# Reading a Nanobody Interface with Acyl-CoA Thioesterase

The target is an acyl-CoA thioesterase from Alphaproteobacteria.

Target sequence: MSYSRDIQIEFNHCDPAGIVFFPRYFEMVNSVVENFFADVLRHPFARITIEEGCGVPTVRLQVTFTAPSRLGETVRFTLEVEGVGCSSADFRIIAARDGETRLECAQRIVWVGPDGRAQAWPAPLKARLTEQIRSTP

Starting nanobody, numbered sequentially rather than by an antibody scheme: QLQLVESGGGLVQAGGSLRLSCTASGSAEIMGWFRQGPGKEREFVASIFWDIIVTYYVDSVKGRFTISRDNAKNTLYLQMNSLKSEDTAVYYCAAVESLGIREFDHWGKGTRVTVSS

Modelled complex:
Amino acid sequence: MSYSRDIQIEFNHCDPAGIVFFPRYFEMVNSVVENFFADVLRHPFARITIEEGCGVPTVRLQVTFTAPSRLGETVRFTLEVEGVGCSSADFRIIAARDGETRLECAQRIVWVGPDGRAQAWPAPLKARLTEQIRSTP
Amino acid sequence: QLQLVESGGGLVQAGGSLRLSCTASGSAEIMGWFRQGPGKEREFVASIFWDIIVTYYVDSVKGRFTISRDNAKNTLYLQMNSLKSEDTAVYYCAAVESLGIREFDHWGKGTRVTVSS
């Protein structure tokens, strides 16, 4: 299963030459994950953090940069769930435009309770995450 | 003024390894490595956000190079494995002192890496 969002490259993402300053991709990746939780898992970050006092911090994100993105482009970010552990999830996120990959991300997030410690996913949320795991043909 | 001092460069045979170090005199939000080969433009190699676990790599070094930091020593590292002749370059440590800045604004003087075949 995969989830996609189109993100327009705006001036605030770019260096003075109009090329995405690559650390700004972290903000875009975070937006994709947040909206995946809202749109697909039906469990938005506002509910997790404000109502429940919980969190889903990123514990590892590795970005491989392959080509630049330019001011004014619209870039498609595609998220796939690669695995779900007891308290963790692994995502692969690829940003591409017109068949050209711009970056690939390997990300691990962890569910934390109100005390800030890792704990098991709530059962309904884990079930929805697990339904999204990429199927092998 | 943020000062960046690189070390660890040298001559190594293809397939070998080196670890570069960069000691910073102060704090930065992002640190990274760039390189410039003979007759070439400076290119990005790898970067890390100092306070969170986010790393960036150019595709040509993925799986061979690992960026890391030691907070106590205020030191950035680049572990370079499986070195190739095309990795020959002067390697520069660079930093973004604050996230309002949209480019690397502090640079070291560089350390030379030569990979012989």

All structures and binding effects described here are computed predictions, not laboratory measurements.

## Round 1: T55H

Binder Thr55 forms backbone hydrogen bonds with target Leu61 and Val63, plus another bond to the Leu61 backbone. What happens when it becomes histidine?

Result: The variant is predicted to bind worse, so the starting design remains the running best. No reliable bound structure emerges; perhaps the ring sits awkwardly beside the paired strands.

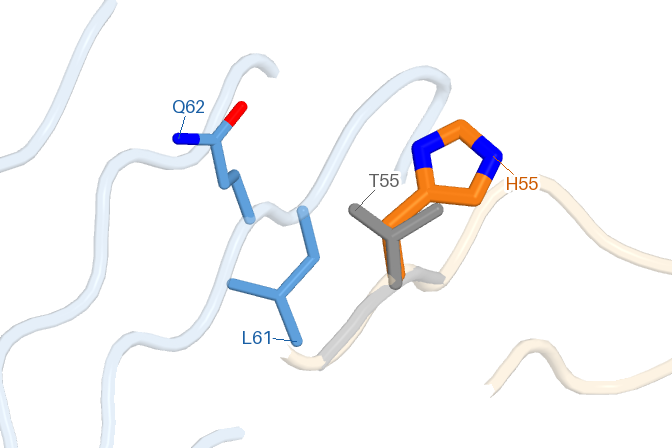
T55H near target Leu61 and Gln62, with the old side chain gray, the new one orange and target residues blue. Only one of the repeated predictions is pictured each time, with dashes for its possible hydrogen bonds; the text counts only contacts that most of the models share.

## Round 2: V54L+R102F

Binder Val54 rests against target Phe26 and Leu61, while binder Arg102 touches target Phe11 and Cys14 and hydrogen-bonds to their backbones. How do leucine and phenylalanine compare?

Result: This pair is expected to be a far weaker binder, with no dependable placement. Phenylalanine cannot make arginine's side-chain hydrogen bonds, but either substitution could be responsible.

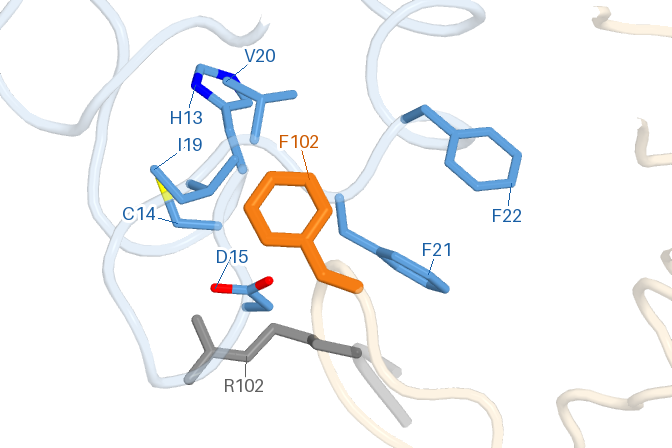
R102F overlaid on the earlier design's pose, near target Cys14 and Phe21.

## Round 3: T55M

What if binder Thr55, paired with target Leu61 and Val63, becomes methionine?

Result: Predicted binding is about the same, and threonine stays. Met55 keeps the backbone pairing and reaches target Arg60, which may offset losing the extra bond to Leu61.

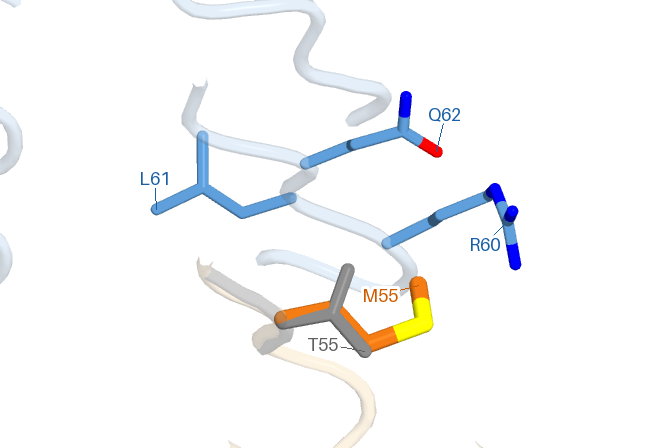
T55M beside target Arg60, Leu61 and Gln62.

## Round 4: S47L+Y56I

Binder Ser47 touches target Phe22. Binder Tyr56 lies against target Phe22, Pro23 and Val63 and hydrogen-bonds to the backbones of Phe22, Pro23 and Phe26. What do two aliphatic side chains do here?

Result: The design is predicted to bind better and becomes the running best. Both new residues contact Phe22, and Ile56 also meets Val63. Tyrosine's hydrogen bonds disappear, as does binder Phe104's contact with Phe22. A better nonpolar fit plausibly outweighs those losses, though the credit belongs to the pair.

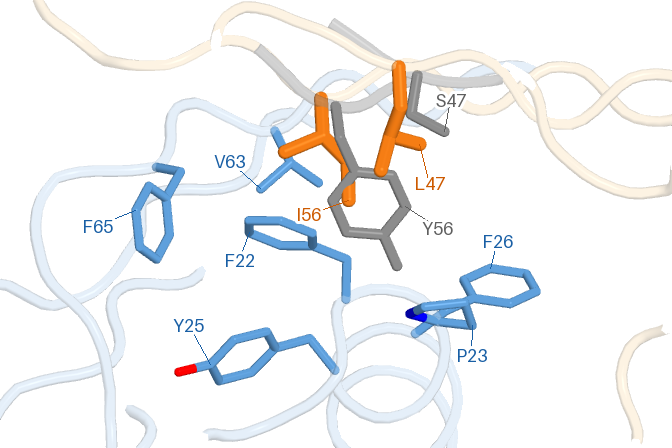
S47L+Y56I among target Phe22, Pro23, Phe26 and Val63.

## Round 5: I56Y

Binder Ile56 now touches target Phe22 and Val63. What if tyrosine returns while binder Leu47 stays?

Result: The variant is predicted to bind far worse and cannot be placed with confidence. Tyrosine was accommodated alongside Ser47, so it may compete with the larger leucine for room around Phe22.

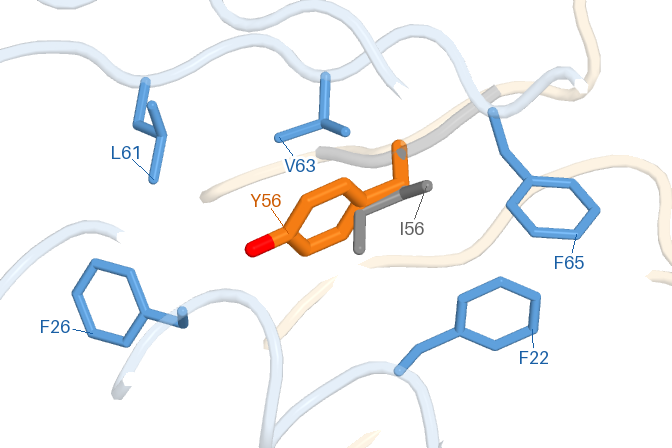
I56Y superimposed on the earlier design's pose, near target Phe22, Phe26 and Val63.

## Round 6: R102N

Binder Arg102 touches target Phe11 and bonds to the backbones of Phe11 and Cys14. How does the shorter, neutral asparagine fare?

Result: A weaker binder is expected. Asn102 bonds to target Arg24 and the backbones of Asn12 and Cys14, and touches Cys14, Phe21 and Arg24. Gains elsewhere include a salt bridge from binder Glu29 to Arg24, but binder Ile53 and Thr55 lose their backbone bonds to target Leu61. That frayed pairing may be the greater cost.

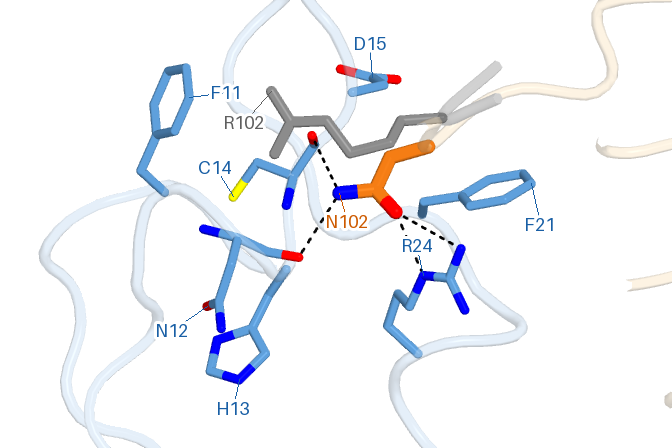
R102N with target Asn12, Cys14, Phe21 and Arg24.

## Round 7: R102M+E103F

Binder Arg102 bonds to the target backbone at Phe11 and Cys14, and its neighbor Glu103 touches target Pro16. What follows if both turn hydrophobic?

Result: The pair is predicted to bind much worse, without a trustworthy bound arrangement. Lost hydrogen bonding at 102 is a plausible cause, although the two effects cannot be separated.

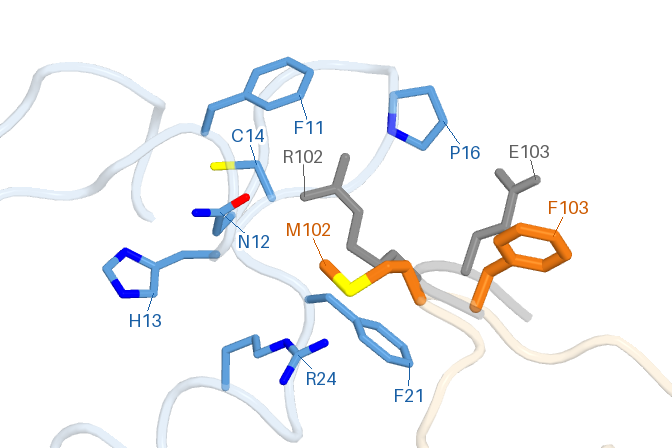
R102M+E103F near target Phe11, Cys14 and Pro16.

## Round 8: R102L

Suppose only binder Arg102 changes, offering leucine to target Phe11 and Cys14. What then?

Result: This is expected to be a much weaker binder, and its position on the target is uncertain. The single substitution suggests that these target backbone groups need a polar partner.

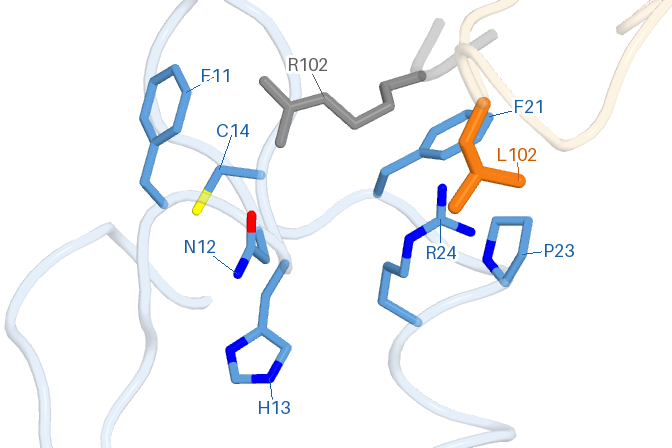
R102L laid over the earlier design's pose, near target Phe11, Cys14 and Arg24.

## Round 9: I101F+R102N

Binder Ile101 only grazes target Phe21, while binder Arg102 bonds to target Phe11 and Cys14. What comes of combining phenylalanine at 101 with asparagine at 102?

Result: The combination is predicted to bind better, and both substitutions join the running best. Asn102 makes its round 6 contacts, but the binder's backbone pairing with target Leu61 now survives. Since R102N alone did worse, Phe101 makes the difference in this setting. It too hardly touches Phe21, so its contacts do not explain why; it may influence the loop's shape.

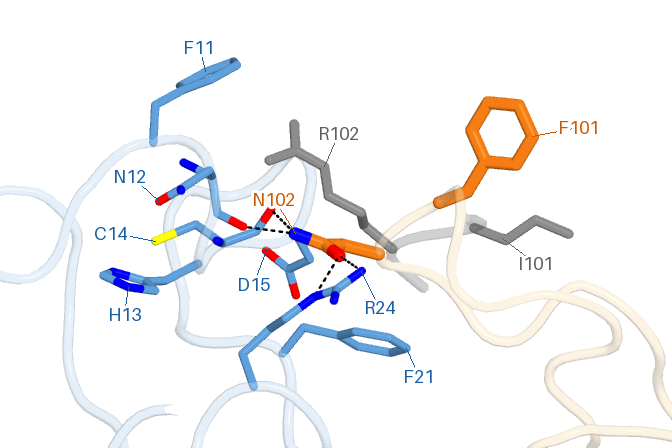
I101F+R102N beside target Asn12, Cys14, Phe21 and Arg24.

## Round 10: I53Q+N102Q

Binder Ile53 touches target Arg60 and pairs with the Leu61 backbone. Binder Asn102 bonds to target Asn12, Cys14 and Arg24. How does glutamine serve at both sites?

Result: The design is predicted to bind far worse, with no convincing complex. Glutamine's extra methylene could misplace the amide at 102, though I53Q may also contribute.

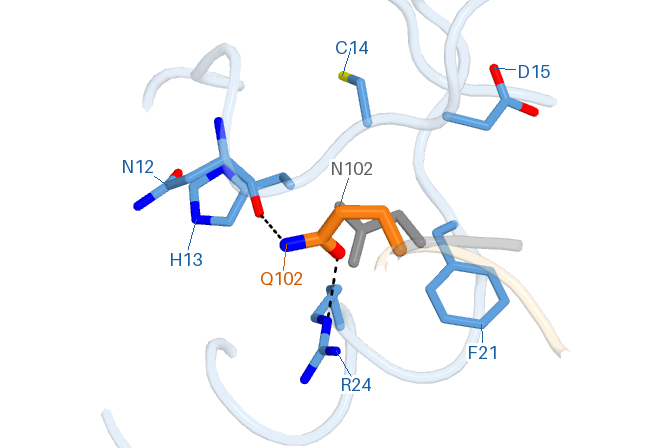
N102Q near target Asn12, Cys14 and Arg24.

## Round 11: I53T+E103D

Binder Ile53 lies against target Arg60, and binder Glu103 against target Pro16. What is the effect of making both smaller?

Result: Expected binding is essentially unchanged, and neither substitution is kept. Thr53 and Asp103 preserve the contacts, including the backbone bond from 53 to target Leu61, suggesting some freedom in side-chain size.

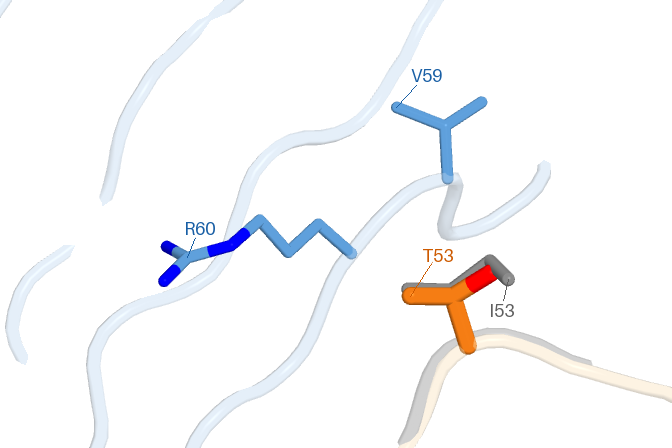
I53T beside target Val59 and Arg60.

## Round 12: L99E+N102K

Binder Leu99 touches target Pro23 and bonds through its backbone to target Arg24. Binder Asn102 also bonds to Arg24, along with Asn12 and Cys14. What happens when both positions take a charge?

Result: A far weaker binder is expected, and no reliable pose is found. Lysine might be repelled by Arg24, or glutamate might suit Pro23 poorly; the pair leaves this open.

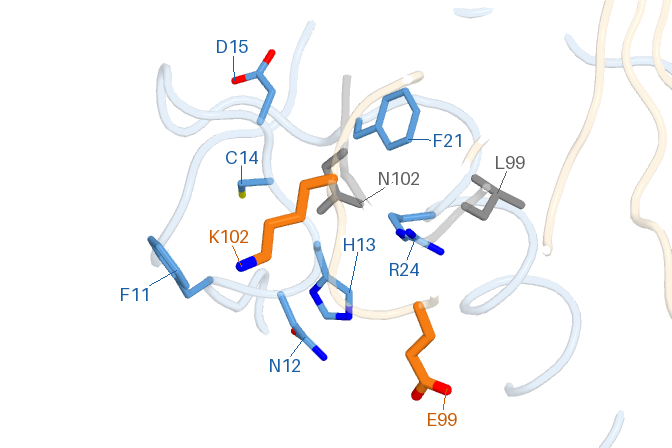
L99E+N102K near target Asn12, Cys14 and Arg24.

## Round 13: T55Q

Binder Thr55 still pairs with the backbones of target Leu61 and Val63. How does a longer polar side chain compare?

Result: The variant is predicted to bind far worse. Gln55 retains the pairing, while binder Leu99 loses contact with target Pro23. These modest changes do not explain so large a drop.

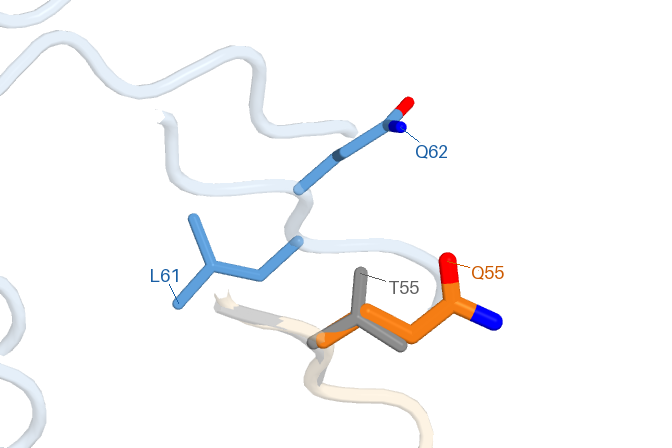
T55Q alongside target Leu61 and Gln62.

## Round 14: E103Y

Binder Glu103 rests on target Pro16. What does an aromatic ring do in its place?

Result: The design is expected to bind about equally well, and glutamate stays. Tyr103 also touches Pro16, so this contact seems to need no negative charge.

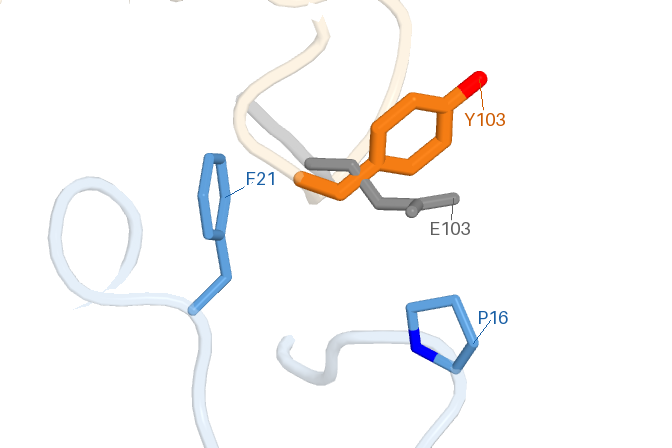
E103Y with target Pro16 and Phe21.

## Round 15: I53D

Binder Ile53 contacts target Arg60 and shares a backbone hydrogen bond with target Leu61. What if it becomes aspartate?

Result: This is expected to be a stronger binder and becomes the running best. Asp53 keeps the same contacts. Its negative charge plausibly complements Arg60, although no salt bridge between them is modelled.

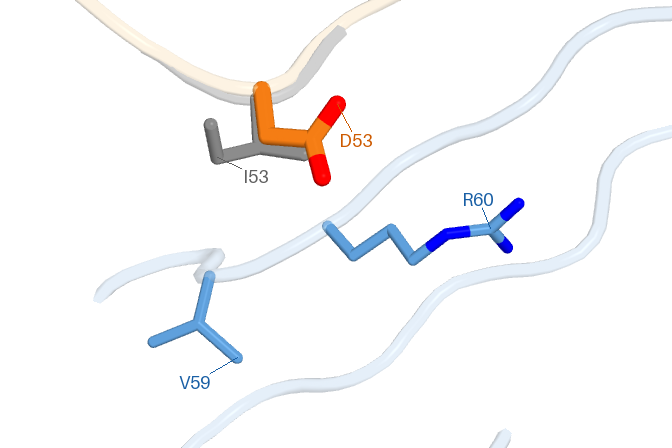
I53D beside target Val59 and Arg60.

## Round 16: I30L+V54L

Binder Ile30 touches target Pro23, and binder Val54 meets target Phe26 and Leu61. What follows from leucine at both?

Result: The pair is predicted to bind much worse. The pose shifts: Leu30 adds target Phe21, and Leu54 trades Leu61 for target Thr58 and Arg60. Despite new contacts elsewhere, binder Phe49 loses Pro23 and Phe26, and binder Asp53 loses Arg60. Extra bulk at 54 would also fit round 2, but V54L is never tested alone.

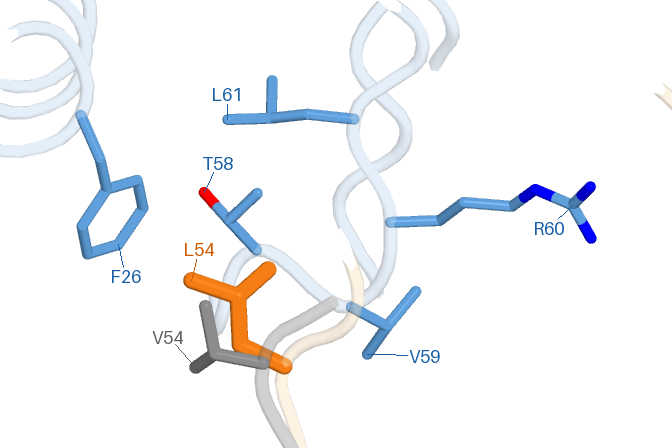
V54L near target Phe26, Thr58 and Arg60, with the old binder overlaid on the variant's pose.

## Round 17: I56L+V96Y

Binder Ile56 sits against target Phe22 and Val63, while binder Val96 just brushes target Phe21. How do leucine and tyrosine fare?

Result: The variant is expected to be a much weaker binder, with its placement unresolved. Altered branching at 56 or crowding at 96 could each disturb the fit.

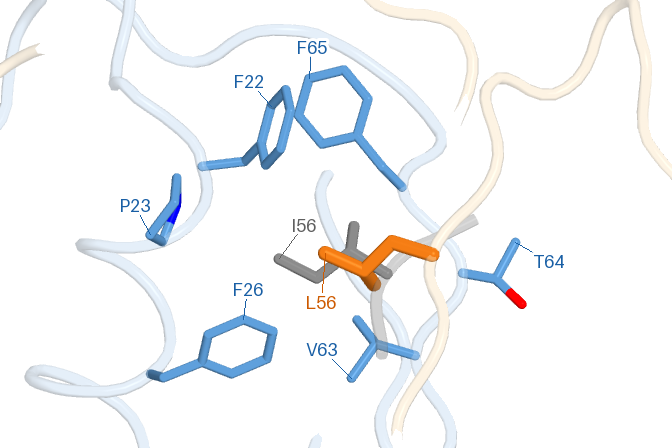
I56L among target Phe22, Phe26 and Val63.

## Round 18: T55V+N102V

Binder Thr55 pairs with target Leu61 and Val63, and binder Asn102 bonds to target Asn12, Cys14 and Arg24. What does valine do at both?

Result: It is predicted to bind far worse, yielding no credible pose. Losing the amide at 102 is a likely factor, echoing round 8, though T55V may share the cost.

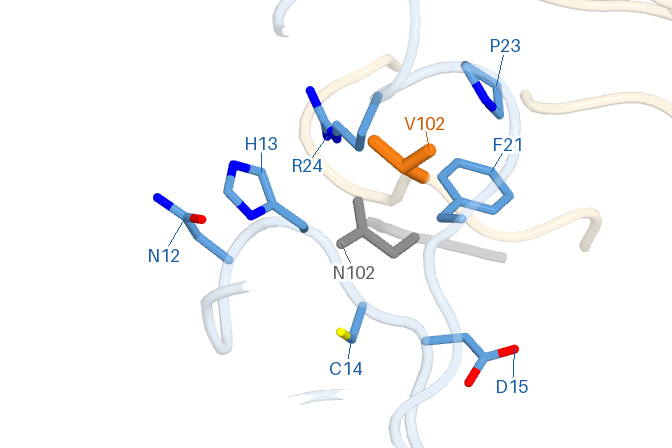
N102V overlaid on the earlier design's pose, near target Asn12, Cys14 and Arg24.

## The overall best design

The best of the series carries S47L+I53D+Y56I+I101F+R102N. It is predicted to bind far better than the start, with a confidently modelled interface.

Final sequence: QLQLVESGGGLVQAGGSLRLSCTASGSAEIMGWFRQGPGKEREFVALIFWDIDVTIYVDSVKGRFTISRDNAKNTLYLQMNSLKSEDTAVYYCAAVESLGFNEFDHWGKGTRVTVSS

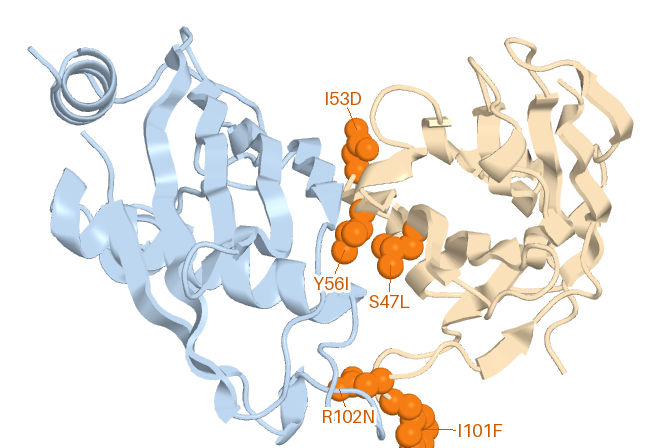
The final complex, with the target pale blue, the binder pale orange and side chains that differ from the start as orange spheres.

## What this target wants from a binder

The predictions favor backbone pairing between binder positions 53, 55, 57 and 59 and target Leu61, Val63 and Phe65. Aspartate is preferred at 53, beside target Arg60. At 55, threonine and methionine fare similarly, while histidine and glutamine are disfavored.

They also favor a fitted nonpolar surface over target Phe22, Pro23 and Phe26, supplied by binder Ile30, Phe44, Leu47, Phe49, Ile52, Val54 and Ile56. Avoid combining Leu47 with Tyr56, and be cautious about enlarging Val54.

At target Asn12, Cys14 and Arg24, the favored partner is binder Asn102, provided Phe101 accompanies it. Binder position 103 tolerates variety, but every variant with a hydrophobic residue at 102 is predicted to bind far worse, so keep a well-placed hydrogen-bonding side chain there.